# Shaping a nanobody against an AraC/XylS-type helix-turn-helix protein

The site on this target mixed two kinds of chemistry. Exposed leucines offered nonpolar surface, but they lay among aspartates, glutamates and an arginine, spread over helices and loops. A binder had to cover the leucines without stranding the neighbouring charges away from water or a partner.

The target was an HTH araC/xylS-type domain-containing protein from Phyllobacteriaceae, possibly one domain of it. All structures and binding outcomes here were computed, and none was measured in the laboratory.

Target sequence: MRLKGDGLLKRIFATIRRRDPPASDRAREVMTRHIFDLTALVLDGFARGGGKRKDKGIAAARLKLIKQDILERLHDPGLHIDAVARRQGVTPRYIQRLFESEGTTFSDFVRGSRLDLAYRLLHERDLVSTTIATIAYDAGFSDISSFNRAFRRRFELTPSEVRARLLAG

Starting nanobody: QVQLVETGGGLVQPGGSLKLSCAASGSISSFHFVGWYRQAPGKQRELVATMLGSGRTYSEDSVKGRFTISRDNAKNTVYLQMNSLKPEDTAVYYCNARRLLGRPVRYWGQGTQVTVSS

Structure prediction before any mutation:
Amino acid sequence: MRLKGDGLLKRIFATIRRRDPPASDRAREVMTRHIFDLTALVLDGFARGGGKRKDKGIAAARLKLIKQDILERLHDPGLHIDAVARRQGVTPRYIQRLFESEGTTFSDFVRGSRLDLAYRLLHERDLVSTTIATIAYDAGFSDISSFNRAFRRRFELTPSEVRARLLAG
Amino acid sequence: QVQLVETGGGLVQPGGSLKLSCAASGSISSFHFVGWYRQAPGKQRELVATMLGSGRTYSEDSVKGRFTISRDNAKNTVYLQMNSLKPEDTAVYYCNARRLLGRPVRYWGQGTQVTVSS
Repeated sequence: MRLKGDGLLKRIFATIRRRDPPASDRAREVMTRHIFDLTALVLDGFARGGGKRKDKGIAAARLKLIKQDILERLHDPGLHIDAVARRQGVTPRYIQRLFESEGTTFSDFVRGSRLDLAYRLLHERDLVSTTIATIAYDAGFSDISSFNRAFRRRFELTPSEVRARLLAG
Repeated sequence: QVQLVETGGGLVQPGGSLKLSCAASGSISSFHFVGWYRQAPGKQRELVATMLGSGRTYSEDSVKGRFTISRDNAKNTVYLQMNSLKPEDTAVYYCNARRLLGRPVRYWGQGTQVTVSS
């Protein structure tokens, strides 16, 4: 691997090494974003000559990690785009752009994934004695009426009907 | 690959207590279902207690009020506190973890023997 922008990497490391705390939370945010921007610029330098294809590969890889982060935390009602962005070292705007490139949004992906989790939980024989409300809350919904409506829209069956079909089979 | 290792089994007198541990080699936060199963000699493996991703728990009726499942996310460890043990609780106890979305997986531990005898 050949690094381009060797002087750029030295400036990034020099910035980190200064260890002066930012004057405010805003300054910390700006510094953090600056470091990420410089790092991205160095990575783009490696992609020269096939940039569009490599840009798509990097974006796809980032989106995969973002989706994995979301799928691991679906039960958490505090799952928000800001928290995912913070953990992944990106901005909420960038996350939205990645989902838009697939024709969806962060919120739609989260809701769809929670419905899929609830569907899978309803098919667990070991959980047959649990209530539908418990399944919904475990999947990260906070409102049972909203859950029932969205579930029916996605699967064209109620949660109770799905469970009844499992018990009949 | 995640490995599950059970510890804490042993010989105990009726009415005694044991605490089983299931240490995971990786983060358990990605699993939607973790739990304890047991298999007595000549019987099928049965669910004892489970914890869902939200932390909600469920126990088989025969152990309800006596066994409590818990977890320590910092240690990636699931526990089963067993109180008021009876001879019919004698079994090999297995830890299980399942991911239901993305790439579904199911992992089992090797089991730990619990023997309740005078």

Numbering runs sequentially along each chain and follows no antibody scheme. Replacements were always in the binder, and the starting nanobody was the first working design.

## Trial 1: Positions 30, 32 and 52

Serine 30 went to histidine and histidine 32 to glutamine in CDR1, and leucine 52 to lysine in CDR2. The old residues had touched the target's Glu72, Leu117, and Leu127 with Asp138, respectively. With these introduced, predicted affinity fell sharply, and the variant was dropped. It could not be placed reliably, so no contacts explained the loss.

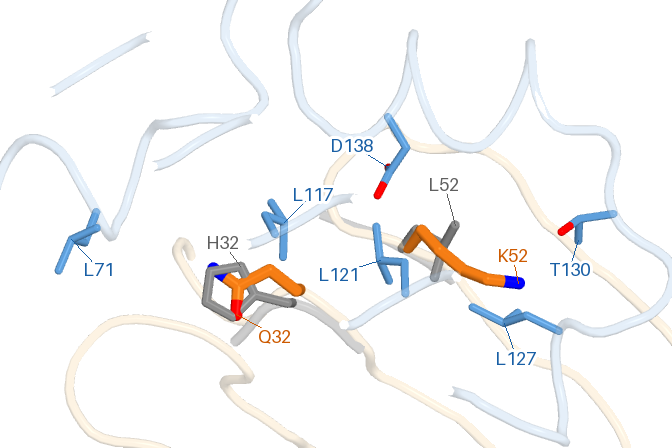
Leucine 52 to lysine and histidine 32 to glutamine, laid onto the earlier pose near target Leu117, Leu127 and Asp138, with old side chains gray, new ones orange and target residues blue. Only one of the repeated predictions is pictured each time, with dashes for its possible hydrogen bonds; the text follows the consensus of the predictions, so the two can differ.

## Trial 2: Position 102

Glycine 102, a CDR3 residue without a steady contact, became tyrosine. Given this ring, the binder was expected to bind no differently, and glycine stayed. The tyrosine lay against the target's Gln68 and Leu71, but the pose shifted. Gains and losses elsewhere, including loss of the salt bridge from binder Arg98 to target Asp126, may have cancelled out.

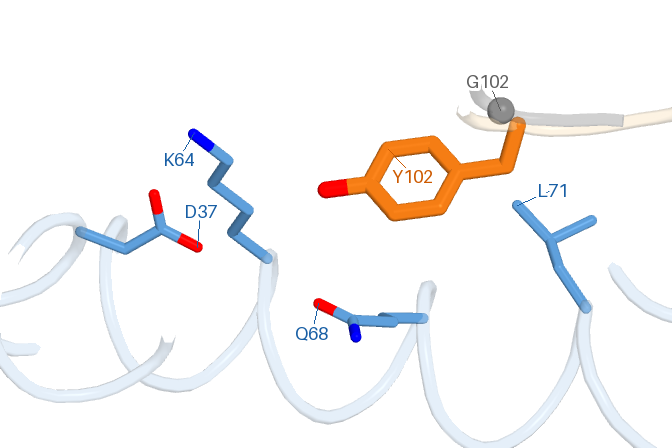
Glycine 102 to tyrosine near target Gln68 and Leu71, with the old binder laid onto the new pose.

## Trial 3: Positions 53, 58, 101 and 104

The replacements were glycine 53 to threonine, tyrosine 58 to tryptophan, leucine 101 to tryptophan and proline 104 to valine. On the target, the glycine backbone had hydrogen-bonded to His75, the tyrosine had touched Thr130 and Thr134, and the leucine Asp116 and Leu117; the proline had no steady partner. Carrying all four, the variant was predicted to be a far weaker binder and was discarded. No dependable pose emerged. The added bulk may have been too much, though no replacement could be singled out.

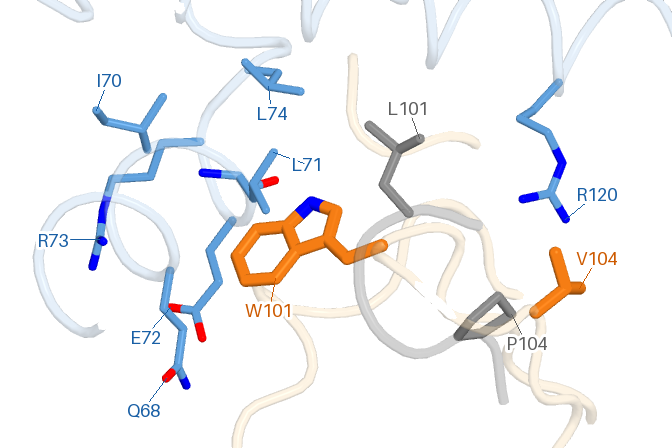
Leucine 101 to tryptophan and proline 104 to valine, laid onto the earlier pose near target Leu71, Leu74 and Arg120.

## Trial 4: Position 58

Tyrosine 58 of CDR2, resting on the target's Thr130 and Thr134, went to valine. This binder was computed to bind more strongly and became the working design. The valine touched target Leu127, while binder Phe33 gained Leu121 and Glu124, and binder Arg56 hydrogen-bonded to Thr130. Some contacts lapsed, including the salt bridge to target Asp126. Removing the ring may have let the neighbouring residues settle more favorably.

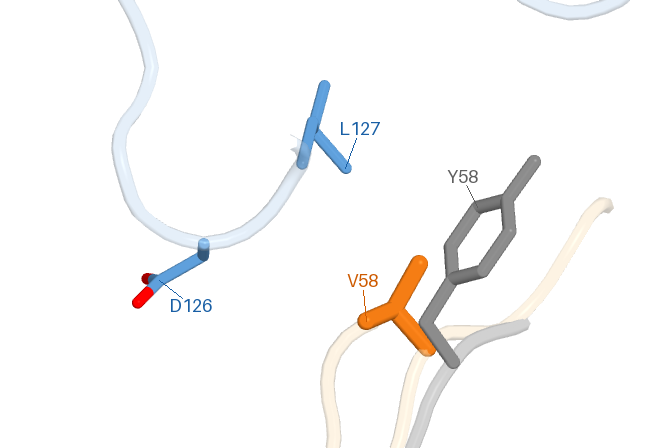
Tyrosine 58 to valine beside target Asp126 and Leu127, with the old binder laid onto the new pose.

## Trial 5: Positions 33, 52 and 54

Phenylalanine 33 went to tyrosine, leucine 52 to proline and serine 54 to glutamine. The phenylalanine had covered the target's Leu121, Glu124 and Leu127, the leucine had touched Leu127 and Asp138, and the serine had hydrogen-bonded to Asp138. Following these replacements, modelled binding was weaker, and none was kept. The proline retained its partners, but the tyrosine traded Leu121 and Glu124 for a hydrogen bond to Asp126, and the glutamine left Asp138 for Tyr137. Either exchange could have been costly.

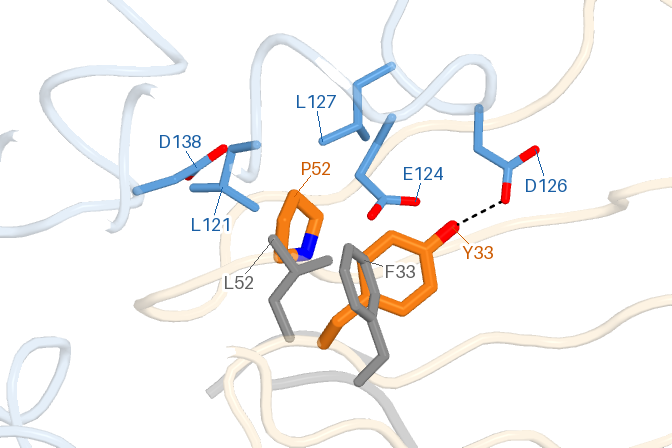
Phenylalanine 33 to tyrosine and leucine 52 to proline among target Leu121, Glu124, Asp126, Leu127 and Asp138.

## Trial 6: Positions 102, 103 and 104

In CDR3, glycine 102 became tyrosine, arginine 103 glutamine and proline 104 tyrosine. The glycine had only grazed target Leu38, and the others had no lasting contact. With these introduced, predicted affinity held steady, and the working design stood. Tyr102 again reached target Leu71, Gln103 stayed free, and Tyr104 brushed target Arg120. This stretch seemed peripheral enough to accept rings without profiting from them.

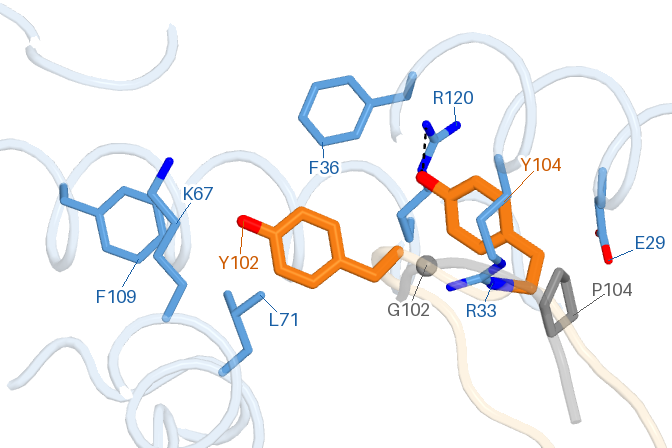
Glycine 102 and proline 104, each to tyrosine, near target Leu71 and Arg120.

## Trial 7: Positions 30, 53 and 54

Serine 30 went to threonine, glycine 53 to glutamine and serine 54 to threonine. They had met the target's Glu72, His75 and Asp138, respectively, the glycine through its backbone. Given these replacements, the binder was expected to bind better, and it became the working design. Both threonines kept their partners, although Thr54 lacked the serine's hydrogen bond. Gln53 lay against target His75 and hydrogen-bonded to it and to the Glu72 backbone. That extra polar reach was a plausible cause, but it was not tested alone.

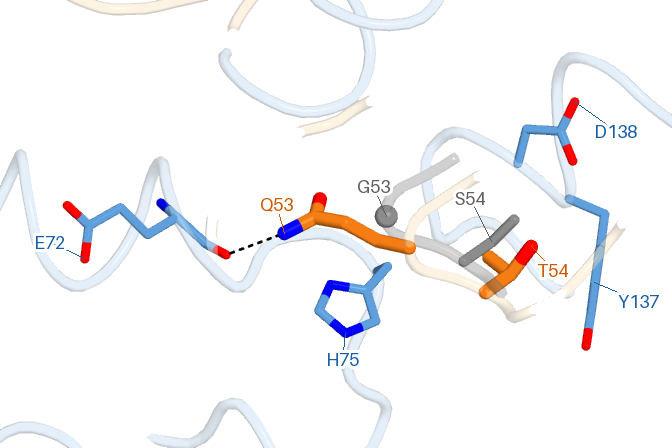
Serine 54 to threonine and glycine 53 to glutamine beside target Glu72, His75, Tyr137 and Asp138.

## Trial 8: Positions 52, 56 and 102

Leucine 52 and arginine 56 each became isoleucine, and glycine 102 became threonine. The leucine had touched target Asp138, the arginine had paired with that charge and leaned on Thr134, and the glycine had skimmed Leu71. Carrying these, the variant was a much weaker binder in the prediction and was set aside. Its position was too uncertain to yield contacts. Losing the salt bridge, or branching close to the loop backbones, might have contributed.

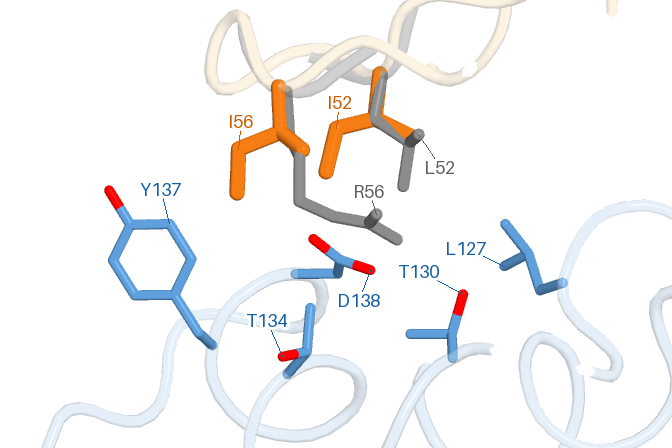
Arginine 56 and leucine 52, each to isoleucine, laid onto the earlier pose near target Leu127, Thr134 and Asp138.

## Trial 9: Positions 53, 100 and 101

Glutamine 53, leucine 100 and leucine 101 all went to asparagine. The glutamine had bridged the target's Glu72 and His75; Leu100 had covered Leu117, Arg120 and Leu121, and Leu101 had touched Asp116 and Leu117. This binder was computed to bind far more weakly and was not retained. The pose moved, and Asn53 held only His75. Asn100 hydrogen-bonded to target Arg120 and Glu124, while Asn101 merely brushed Leu71 and Glu72. Polar contacts probably could not repay the lost leucine packing.

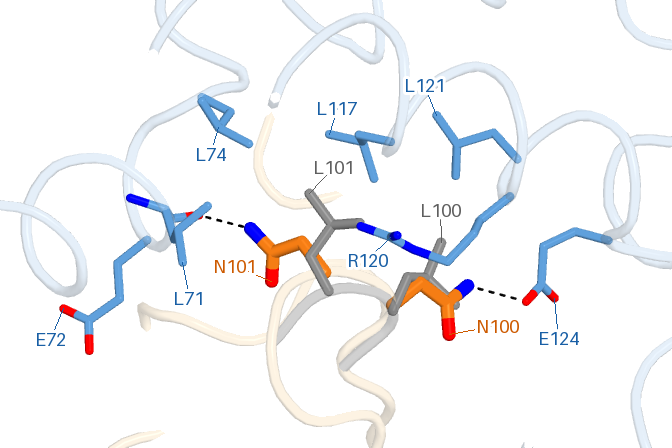
Leucines 100 and 101, each to asparagine, near target Leu117, Arg120, Leu121 and Glu124, with the old binder laid onto the new pose.

## Trial 10: Position 52

Leucine 52, lying against the target's Asp138, went to lysine, this time alone. Following the replacement, predicted binding was weaker, so leucine stayed. The lysine did form a salt bridge with Asp138, and other contacts appeared, although binder Arg56 left target Thr134. The contacts did not explain the decline; possibly the ion pair failed to offset pulling a charge out of water.

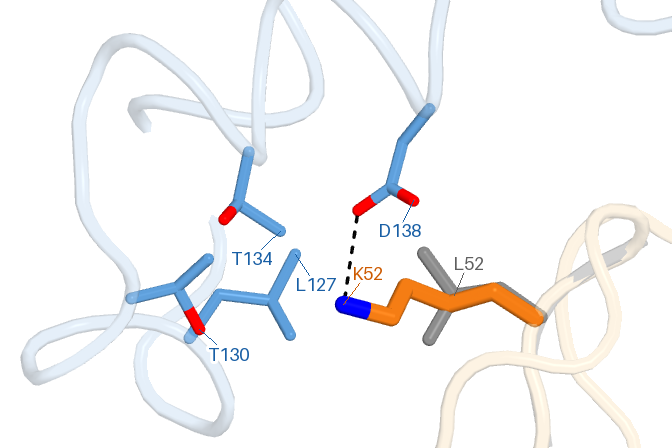
Leucine 52 to lysine among target Leu127, Thr130, Thr134 and Asp138.

## Trial 11: Positions 33, 52 and 100

Phenylalanine 33 became histidine, leucine 52 isoleucine and leucine 100 proline. Phe33 and Leu100 had together covered the target's Leu117, Leu121 and Leu127, and Leu52 had touched Asp138. With these introduced, predicted affinity dropped steeply, and the variant was abandoned. No trustworthy complex was obtained. Proline lacks a backbone NH and histidine is more polar than phenylalanine, so either might have disturbed this patch.

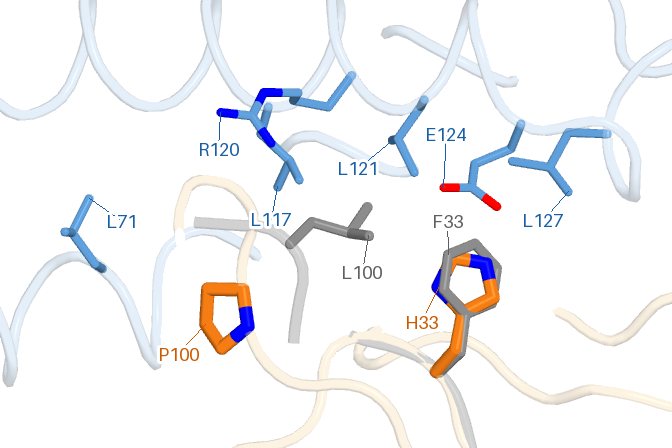
Phenylalanine 33 to histidine and leucine 100 to proline, laid onto the earlier pose near target Leu117, Arg120, Leu121 and Leu127.

## Trial 12: Position 98

Arginine 98 of CDR3, salt-bridged to the target's Glu124, went to lysine. Given lysine, the binder was expected to bind about as well, and arginine remained. The lysine paired with both Glu124 and Asp126, suggesting that either positive side chain could serve here.

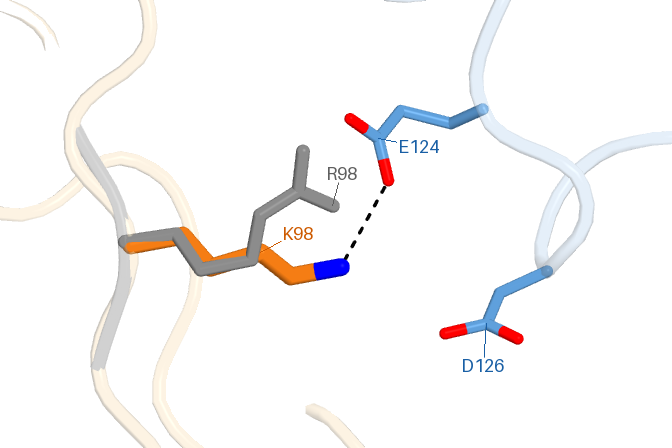
Arginine 98 to lysine facing target Glu124 and Asp126, with the old binder laid onto the new pose.

## Trial 13: Position 100

Leucine 100 went to aspartate. It had packed against the target's Leu117, Arg120 and Leu121, with a backbone hydrogen bond to Arg120. Carrying this single replacement, the variant was predicted to be a far weaker binder and was rejected. The aspartate lost those contacts and sat close to the like charge of target Glu124. Repulsion probably compounded the loss of nonpolar cover, a loss also seen with asparagine.

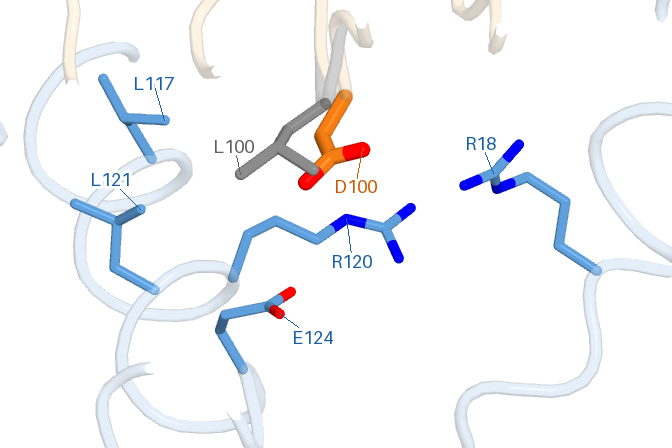
Leucine 100 to aspartate among target Leu117, Arg120, Leu121 and Glu124.

## Trial 14: Positions 32, 33, 101 and 104

Histidine 32 went to asparagine, phenylalanine 33 to leucine, leucine 101 to threonine and proline 104 to valine. On the target, the histidine had touched Leu117, the phenylalanine Leu121, Glu124 and Leu127, and the leucine Asp116 and Leu117; the proline had been free. This binder was computed to bind more strongly and became the working design. Asn32 and Leu33 kept the same partners, Thr101 spanned target Leu71 and Leu117, and Val104 met Arg120. Binder Thr54 gained hydrogen bonds to target Asp138 as Arg56 lost its salt bridge there. Compact side chains may have fitted more snugly, but the credit could not be divided.

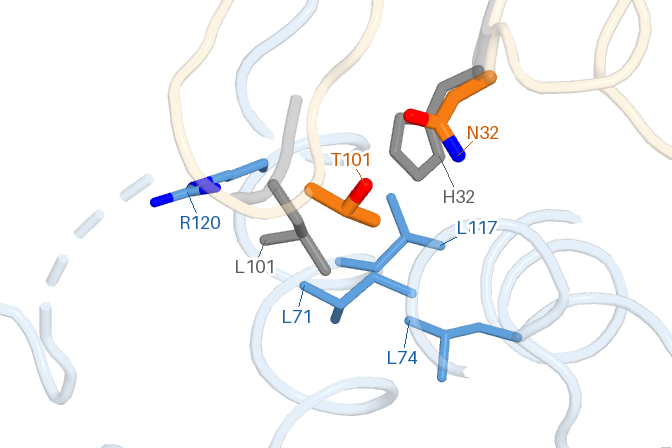
Leucine 101 to threonine and histidine 32 to asparagine near target Leu71, Leu74, Leu117 and Arg120, with the old binder laid onto the new pose.

## Trial 15: Positions 98, 102, 103 and 106

Arginine 98 became lysine, glycine 102 valine, arginine 103 glycine and arginine 106 aspartate. Arg98 had paired with the target's Glu124 and Asp126, Arg106 with Glu124, and the Gly102 backbone had hydrogen-bonded to Arg120; Arg103 had no steady partner. Following these replacements, modelled binding was about as strong as before, and they were not adopted. Lys98 simply touched Glu124, Asp106 had no lasting contact, and Val102 and Gly103 only grazed the target. The salt bridges seemed dispensable, perhaps because binder Leu100 regained Leu117 and the Thr101 backbone bonded to Arg120.

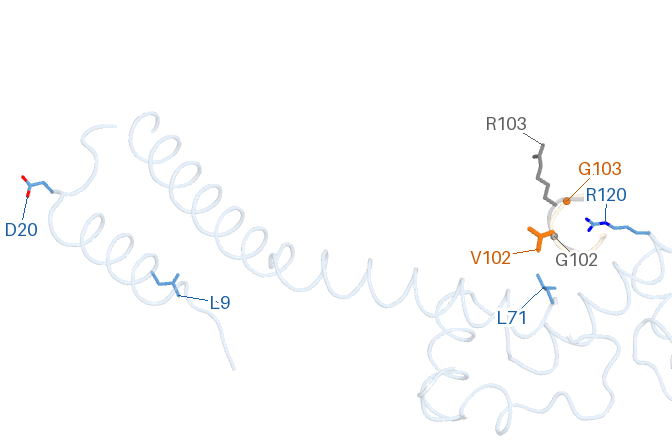
Glycine 102 to valine and arginine 103 to glycine near target Leu71 and Arg120.

## The resulting design

The best design was that of trial 14, which also carried the replacements from trials 4 and 7. It was predicted to bind far better than the start, with a confidently modelled interface.

Final nanobody: QVQLVETGGGLVQPGGSLKLSCAASGSISTFNLVGWYRQAPGKQRELVATMLQTGRTVSEDSVKGRFTISRDNAKNTVYLQMNSLKPEDTAVYYCNARRLTGRVVRYWGQGTQVTVSS

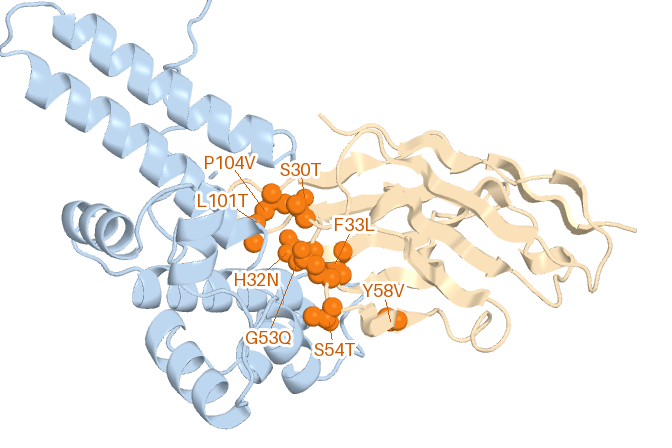
The whole final complex, with the target pale blue, the binder pale orange and side chains that differ from the start as orange spheres.

## What this target wanted

The predictions favored nonpolar cover for the target's Leu117, Leu121 and Leu127, with leucines at binder positions 33, 52 and 100 and a compact threonine at 101. They favored neutral hydrogen-bonding side chains at 53 and 54, facing target His75 and Asp138, and valine over tyrosine at 58. Either arginine or lysine suited position 98, opposite target Glu124 and Asp126, while positions 102 to 104 tolerated variety.

The clearest things to avoid, each predicted from a lone replacement, were aspartate at 100 and lysine at 52. Asparagine or proline at 100, more polar rings at 33, isoleucine at 52 and tryptophan at 58 or 101 were also suspect, but appeared only in combinations. An added salt bridge was not by itself a sign of better predicted binding.